# Side-chain swaps in a nanobody against a Nocardia response regulator

The target is a response regulator from Nocardia: MELQNFDADRSASHHILLVESNEAERRSLTERLVRHGYSVTAVDTAGSALECYHNADLVLLDVDLSDLDGIEVCRAIRDTSAVPIIIVTARDSVLDRVLGLRSGADDYITKPYGARELIARIQAVLRRFVPEECLAPTPVPATSIRHGPLSVDADARRVELAGDLVKTTRKEFDLLYLLASNPGKVIERSTITEEIWDGTLSSRTVDTHINSLRKKLGASEWIVTVRGIGFRFIGHRYDAQHA

The starting nanobody, numbered sequentially along its chain, is: QVQLQESGGGLVQAGGSLRLSCAASGRTFSNLFMGWYRQAPGKEREFVATINFNGRTFYADSVKGRFTISRDNAKNTVYLQMNSLKPEDTAVYYCAAARYVFISGGLVNEGFVDYWGQGTQVTVSS

Here is the predicted structure of the unmutated complex.
Amino acid sequence: MELQNFDADRSASHHILLVESNEAERRSLTERLVRHGYSVTAVDTAGSALECYHNADLVLLDVDLSDLDGIEVCRAIRDTSAVPIIIVTARDSVLDRVLGLRSGADDYITKPYGARELIARIQAVLRRFVPEECLAPTPVPATSIRHGPLSVDADARRVELAGDLVKTTRKEFDLLYLLASNPGKVIERSTITEEIWDGTLSSRTVDTHINSLRKKLGASEWIVTVRGIGFRFIGHRYDAQHA
Amino acid sequence: QVQLQESGGGLVQAGGSLRLSCAASGRTFSNLFMGWYRQAPGKEREFVATINFNGRTFYADSVKGRFTISRDNAKNTVYLQMNSLKPEDTAVYYCAAARYVFISGGLVNEGFVDYWGQGTQVTVSS
Repeated sequence: MELQNFDADRSASHHILLVESNEAERRSLTERLVRHGYSVTAVDTAGSALECYHNADLVLLDVDLSDLDGIEVCRAIRDTSAVPIIIVTARDSVLDRVLGLRSGADDYITKPYGARELIARIQAVLRRFVPEECLAPTPVPATSIRHGPLSVDADARRVELAGDLVKTTRKEFDLLYLLASNPGKVIERSTITEEIWDGTLSSRTVDTHINSLRKKLGASEWIVTVRGIGFRFIGHRYDAQHA
Repeated sequence: QVQLQESGGGLVQAGGSLRLSCAASGRTFSNLFMGWYRQAPGKEREFVATINFNGRTFYADSVKGRFTISRDNAKNTVYLQMNSLKPEDTAVYYCAAARYVFISGGLVNEGFVDYWGQGTQVTVSS
């Protein structure tokens, strides 16, 4: 069964401007933001950031840029806009943090950071800048994912298989949801560790949780191991062939 | 899969206007940037304009103020209104869809485009 498209009239996703000169970090954070439903414009220079911020709901800004000091970029944006700015940078001195916050940033996060922490901080900042009518939560049965007999409901944190409840731990649910939200895509072990355990656990822990999920789902075919890389949710082959 | 079909190209005199349309069909349309790239003979394909589903737009410097991108989500269609056309605008125009955009050196990087249309020819005579 193909993953159903979300209804286009659901709540609009926020648009994030990511300013990051390091290619690997830029790619990694962009992928994470997109997986969490954000629309992303990524740039690698201060000049591009200053041309693009007007269209963003939030700016993620690394201040170590090749063309201008990112603190000055933050100040320049703040001179003309109230757009939320989160500084995310390796500069961790007390002075750098003070200068960043005094330049108008709404939060200052030093690298390395927990990936789930960053997402939570983005969500918190966006809540403070969203008009009140947009703050009313839409009931979200739409975060329910269905693959044939399998149903994964993020709002209720409930997994059902053929109508029967499947009891999962908190981490098992998060892992299943991550995989089932990306059917057919190989999710690397490092991505899983970062998304679910903030990068602090060994690959053996991931394997243990995968094996537990396979047992609880009653079949190993739901989650396929891609040796040396990671895992792919494919489950039972439910009408995957096209007509 | 998403299929993109362009229309509206043709021959126009310098200073004139054209409106390109790109109809998207298929299952995935939400959270995509829709946009336009163009390729002149003997040149690399270049970014023209993009729009996200919230209506936020980005333009290449060479077309700012002359081109307007818009989107009709009910029809799954994106439009490019091209005004004050110049011979330098002559190119095959491609509709594109992507999950995000990356801008480097003032140029939107096409390497992240997930879906391409087949292209429509725009010719601006002097």

Every structure and change in binding described here is a computed prediction rather than a measurement.

## CDR3 and CDR2 contacts

The first candidate carries Phe102→Leu in the binder's CDR3, a swap expected to weaken the complex. Phe102 rests against the target's Arg26, Ala42, Val43 and Asp44. The leucine version has no reliable modelled placement, but its smaller side chain may cover too little of this patch. The starting nanobody remains the working design.

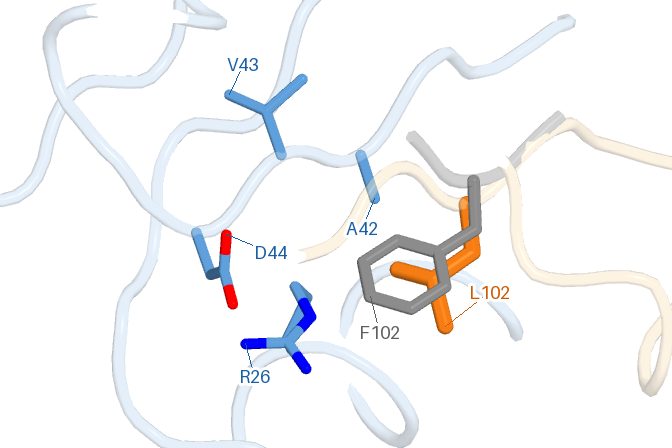
Phe102→Leu, with the old side chain in gray, the new one in orange, and target residues Arg26, Ala42, Val43 and Asp44 in blue. Here and below, any dashes link polar atoms that lie close in one sampled model; the discussion ignores those that don't recur across predictions.

The predicted affinity of the CDR2 candidate Arg56→Tyr comes out far ahead of the working design. Arginine forms a salt bridge with target Asp57 and a hydrogen bond to the backbone of target Asn55. Tyrosine keeps only the packing against Asn55, and the binder's Phe33 and Phe58 also lose some contact. The contacts do not readily explain the gain, though a rigid ring may settle here at less cost than a flexible, charged chain. Tyr56 joins the working design.

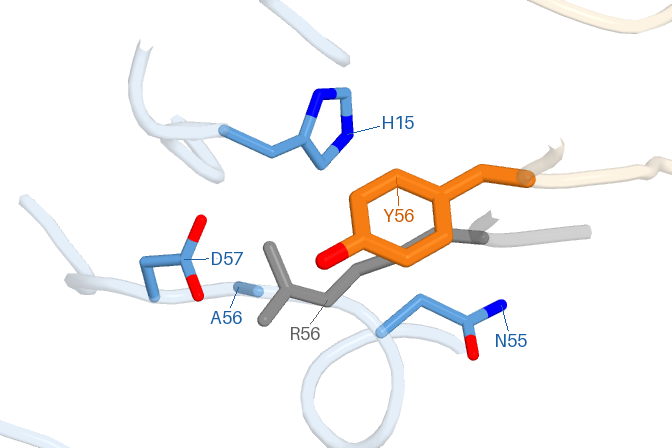
Arg56→Tyr beside target His15, Asn55, Ala56 and Asp57.

With Ser30→Ile in CDR1 and Val101→Tyr in CDR3, modelled engagement of the target wanes sharply. Ser30 has no lasting target contact, whereas Val101 pairs its backbone with target strand residues Val40 and Ala42. A bulky ring might disturb that pairing, but the candidate cannot be placed with confidence and neither swap is tested alone. Both are dropped.

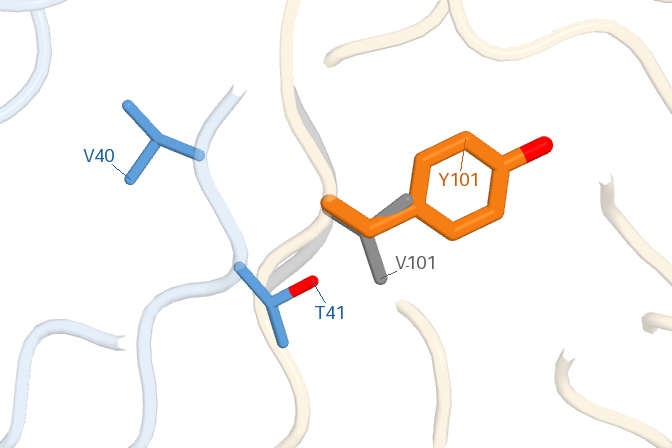
Val101→Tyr beside target Val40 and Thr41.

Here's the takeaway for Thr57→Gln in CDR2: predicted binding holds about steady. Both residues only graze target Asn55, which suggests that this side chain matters little. Binder Tyr56 gains a hydrogen bond to target Asp57 without evident benefit, and the working design keeps Thr57.

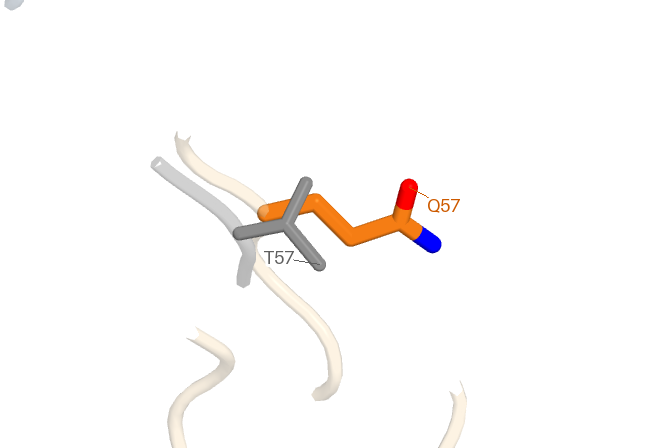
Thr57→Gln, with no target residue near enough to be drawn.

The next candidate combines Ser30→Thr with Ser104→Tyr in CDR3, and is predicted to be a much weaker binder. Ser30 has no steady partner, while Ser104 hydrogen-bonds to target Asp44. Tyrosine may be too large for that spot, but with paired swaps and no dependable structure, the cause stays uncertain. Neither is kept.

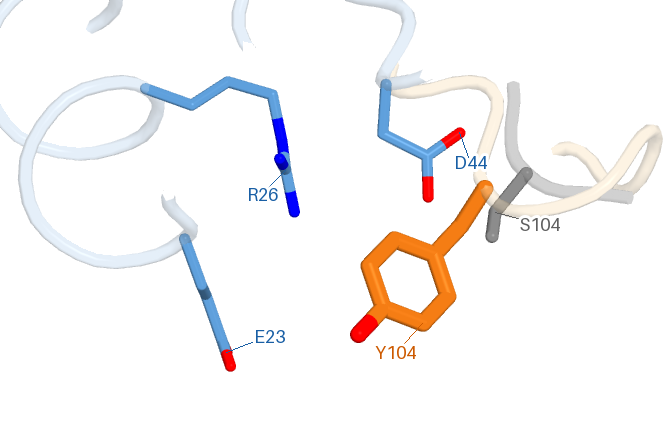
Ser104→Tyr near target Glu23, Arg26 and Asp44.

## Along the target's strands

Together, Phe53→Gln in CDR2 and Val101→Met are expected to strengthen the complex. Phe53 has no stable contact in the working design, and glutamine just brushes target Ser13. Met101 preserves the backbone bonds to target Val40 and Ala42 and adds packing against Thr41 between them. An unbranched, flexible side chain plausibly lies well along this strand, although the credit cannot be divided between the swaps. Both are carried forward.

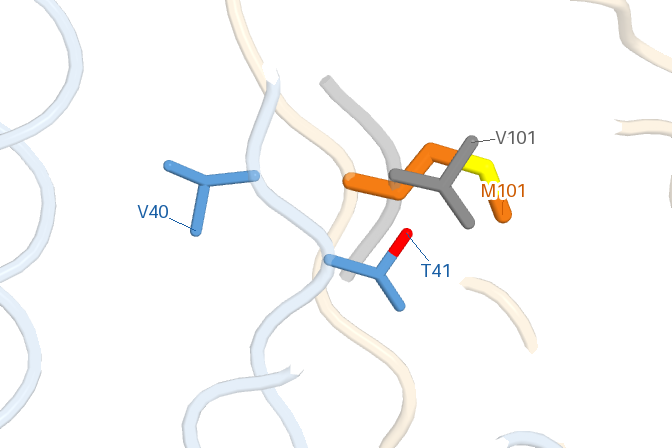
Val101→Met beside target Val40 and Thr41.

Set against this new working design, the computed affinity of Gly105→Leu in CDR3 comes out behind. Glycine lightly contacts target Asp44, and leucine bonds to it through its backbone, but binder Asn52 loses its hydrogen bond to target His15. The loop may depend on glycine's small size or backbone freedom. Gly105 stays.

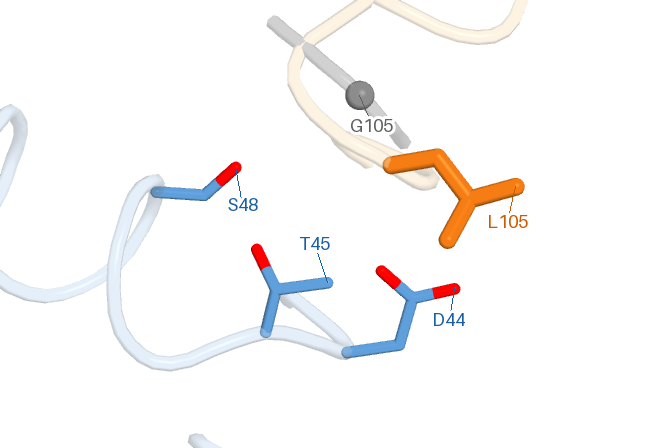
Gly105→Leu near target Asp44, Thr45 and Ser48.

With Phe33→Tyr in CDR1 and Asn52→Gln in CDR2, predicted engagement falls steeply. Tyr33 retains the ring's packing against target His15 and Val40 and adds hydrogen bonds to His15 and Thr41. Gln52 still bonds to target His15 but no longer to Ser39, and binder Asn54 loses its bond to the backbone of target Ser13. New hydrogen bonds need not repay the cost of stripping water from polar groups or displacing neighbours, which may be the trouble here. Both swaps are set aside.

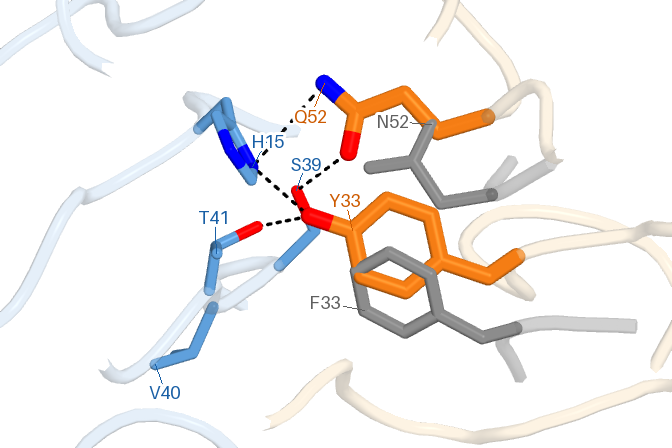
Phe33→Tyr and Asn52→Gln beside target His15, Ser39, Val40 and Thr41.

## Around target Asn55 and Ala42

For Tyr56→Phe with Phe102→Tyr, the takeaway is that predicted binding deteriorates. Without its hydroxyl, residue 56 still lies against target His15 and Asn55. Tyr102 gains hydrogen bonds to target Arg26 and Asp44 but stops packing against Val43 and Asp44. Either the removed hydroxyl or the added one could be responsible, and the working design is unchanged.

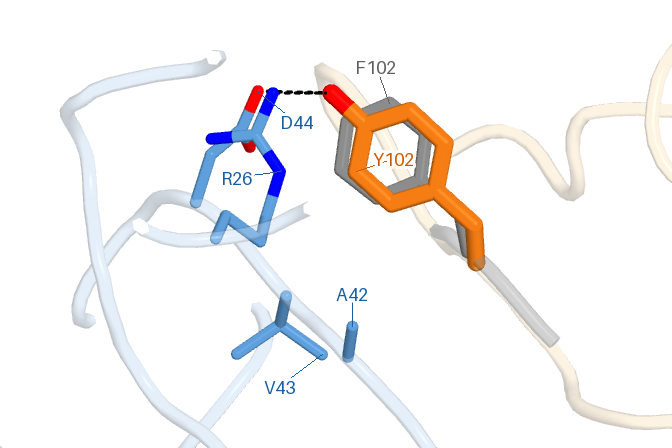
Phe102→Tyr among target Arg26, Ala42, Val43 and Asp44.

Built from the same working design, the Tyr56→His candidate is modelled as the weaker binder. Histidine keeps contact with target Asn55 and hydrogen-bonds to its backbone, but loses the packing against target His15. Arginine makes that same bond and also trails tyrosine, so a broad ring seems more useful here than the bond. Tyr56 is retained.

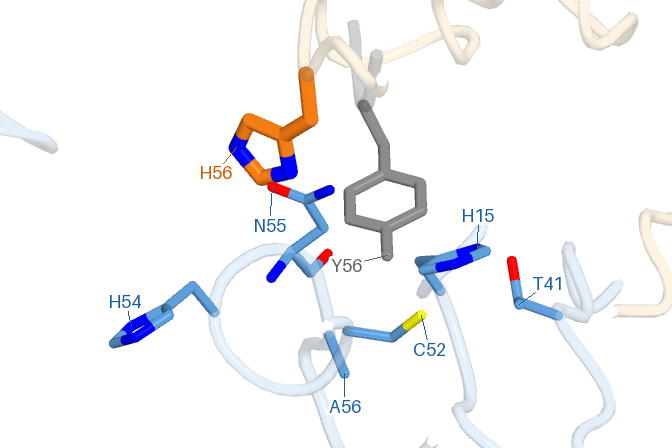
Tyr56→His with nearby target residues including His15, His54 and Asn55.

Note that Ile103→Ser in CDR3 is expected to weaken the complex greatly. The backbone bond to target Ala42 survives, but packing against target Val43 disappears. Binder Phe102 shifts from the target's Val43 and Asp44 toward its Glu23 and Arg27, and binder Ser104 releases Asp44. Isoleucine's hydrophobic bulk probably seats the loop on the strand in a way that small, polar serine cannot. Ile103 stays.

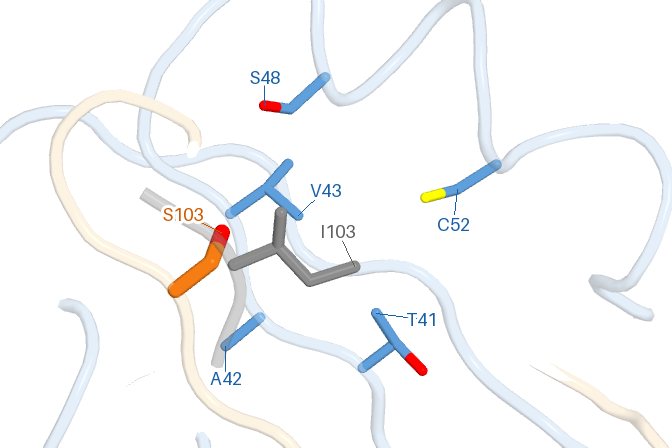
Ile103→Ser near target Thr41, Ala42, Val43, Ser48 and Cys52.

The predicted affinity of Phe33→Tyr combined with Phe102→Leu comes out far behind. Tyr33 hydrogen-bonds to target Thr41 and the Val40 backbone, but no longer leans on His15. Leu102 reaches target Arg26 and Ala42 while missing Val43 and Asp44, and binder Met101 loses its packing against target Thr41. Leu102 is already unfavorable alone, so the share due to Tyr33 is unclear. Neither is adopted.

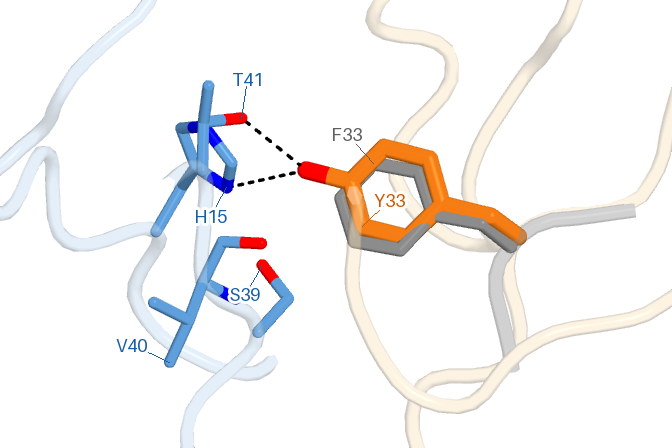
Phe33→Tyr beside target His15, Ser39, Val40 and Thr41.

## The target's helices and neighbouring strands

With Asn54→Tyr in CDR2, computed engagement wanes. Asparagine hydrogen-bonds to the backbone of target Ser13. Tyrosine instead lies against target Ser13 and Ser39 and bonds to the Gly37 backbone. Meanwhile, binder Asn52 loses its bond to target His15, and binder Phe112 parts from target Arg27. The larger residue may nudge the whole nanobody out of position, and Asn54 is kept.

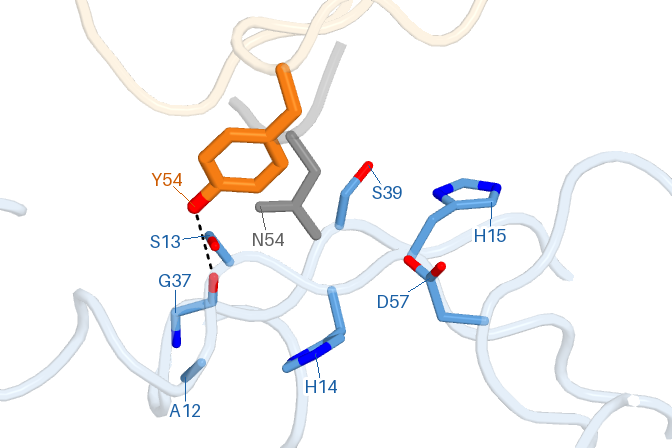
Asn54→Tyr with nearby target residues including Ser13, His15, Gly37 and Ser39.

Here's the takeaway for Phe102→Trp: predicted binding improves. Tryptophan keeps target Arg26 and Ala42, gives up Val43 and Asp44, and reaches Arg27 on the helix. Binder Ser104 loses its bond to target Asp44. A broad, electron-rich indole suits arginine side chains, which may outweigh these losses and fits leucine's poor showing here. Trp102 enters the working design.

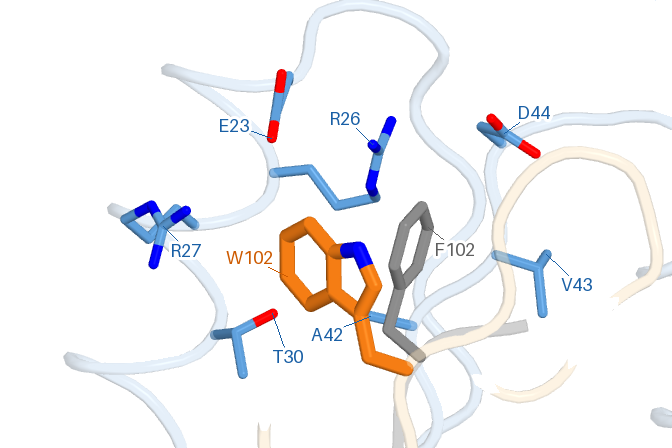
Phe102→Trp with nearby target residues including Arg26, Arg27, Ala42 and Asp44.

The candidate adding Phe33→Thr and, in CDR3, Phe112→Ser is predicted to be a much weaker binder. Phe33 covers target His15 and Val40, while Phe112 meets target Arg27. No trustworthy arrangement emerges for the variant. Losing aromatic surface at separate sites is a likely cause, though the effects cannot be separated. Both phenylalanines remain.

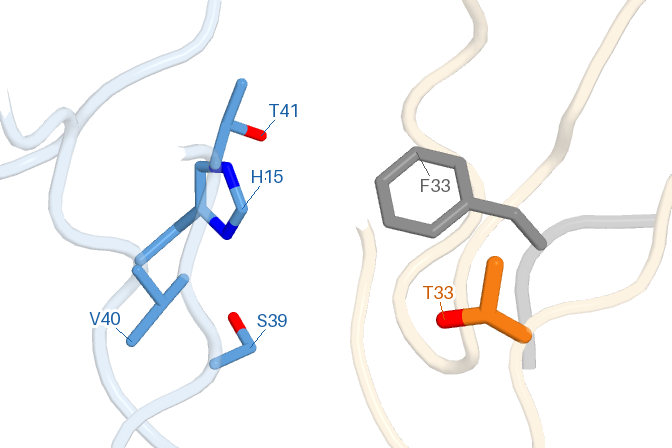
Phe33→Thr beside target His15, Ser39, Val40 and Thr41.

## The interface as a whole

The best design overall carries Phe53→Gln, Arg56→Tyr, Val101→Met and Phe102→Trp. Its interface is modelled with confidence, and its predicted binding is far better than that of the starting nanobody.

Its sequence is: QVQLQESGGGLVQAGGSLRLSCAASGRTFSNLFMGWYRQAPGKEREFVATINQNGYTFYADSVKGRFTISRDNAKNTVYLQMNSLKPEDTAVYYCAAARYMWISGGLVNEGFVDYWGQGTQVTVSS

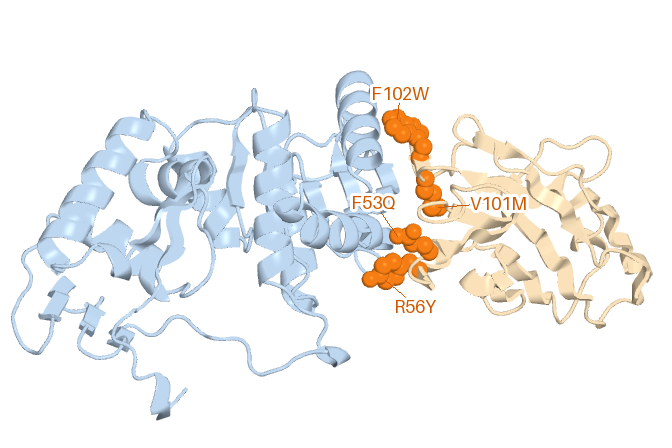
The final complex, with the target in pale blue, the binder in pale orange, and side chains that differ from the start as orange spheres.

The predictions favor a CDR3 that pairs its backbone with target Val40 and Ala42 through binder positions 101 and 103, with hydrophobic side chains covering that strand. Isoleucine suits 103, and methionine appears to suit 101, though it is tested only alongside Gln53. They also favor aromatic binder residues across the interface: Trp102 against target Arg26 and Arg27, Tyr56 against target His15, Asn55 and Asp57, and, on evidence from paired swaps, Phe33 against target His15 and Val40 and Phe112 against target Arg27.

Elsewhere, the predictions prefer compact binder residues, with Asn52 and Asn54 supplying hydrogen bonds and Gly105 sitting beside target Asp44. They disfavor shrinking the side chains at 102 and 103, and adding bulk at 54, 105 and possibly 104. They also weigh against trading packing for extra hydrogen bonds, since several candidates gain such bonds and still lose predicted affinity.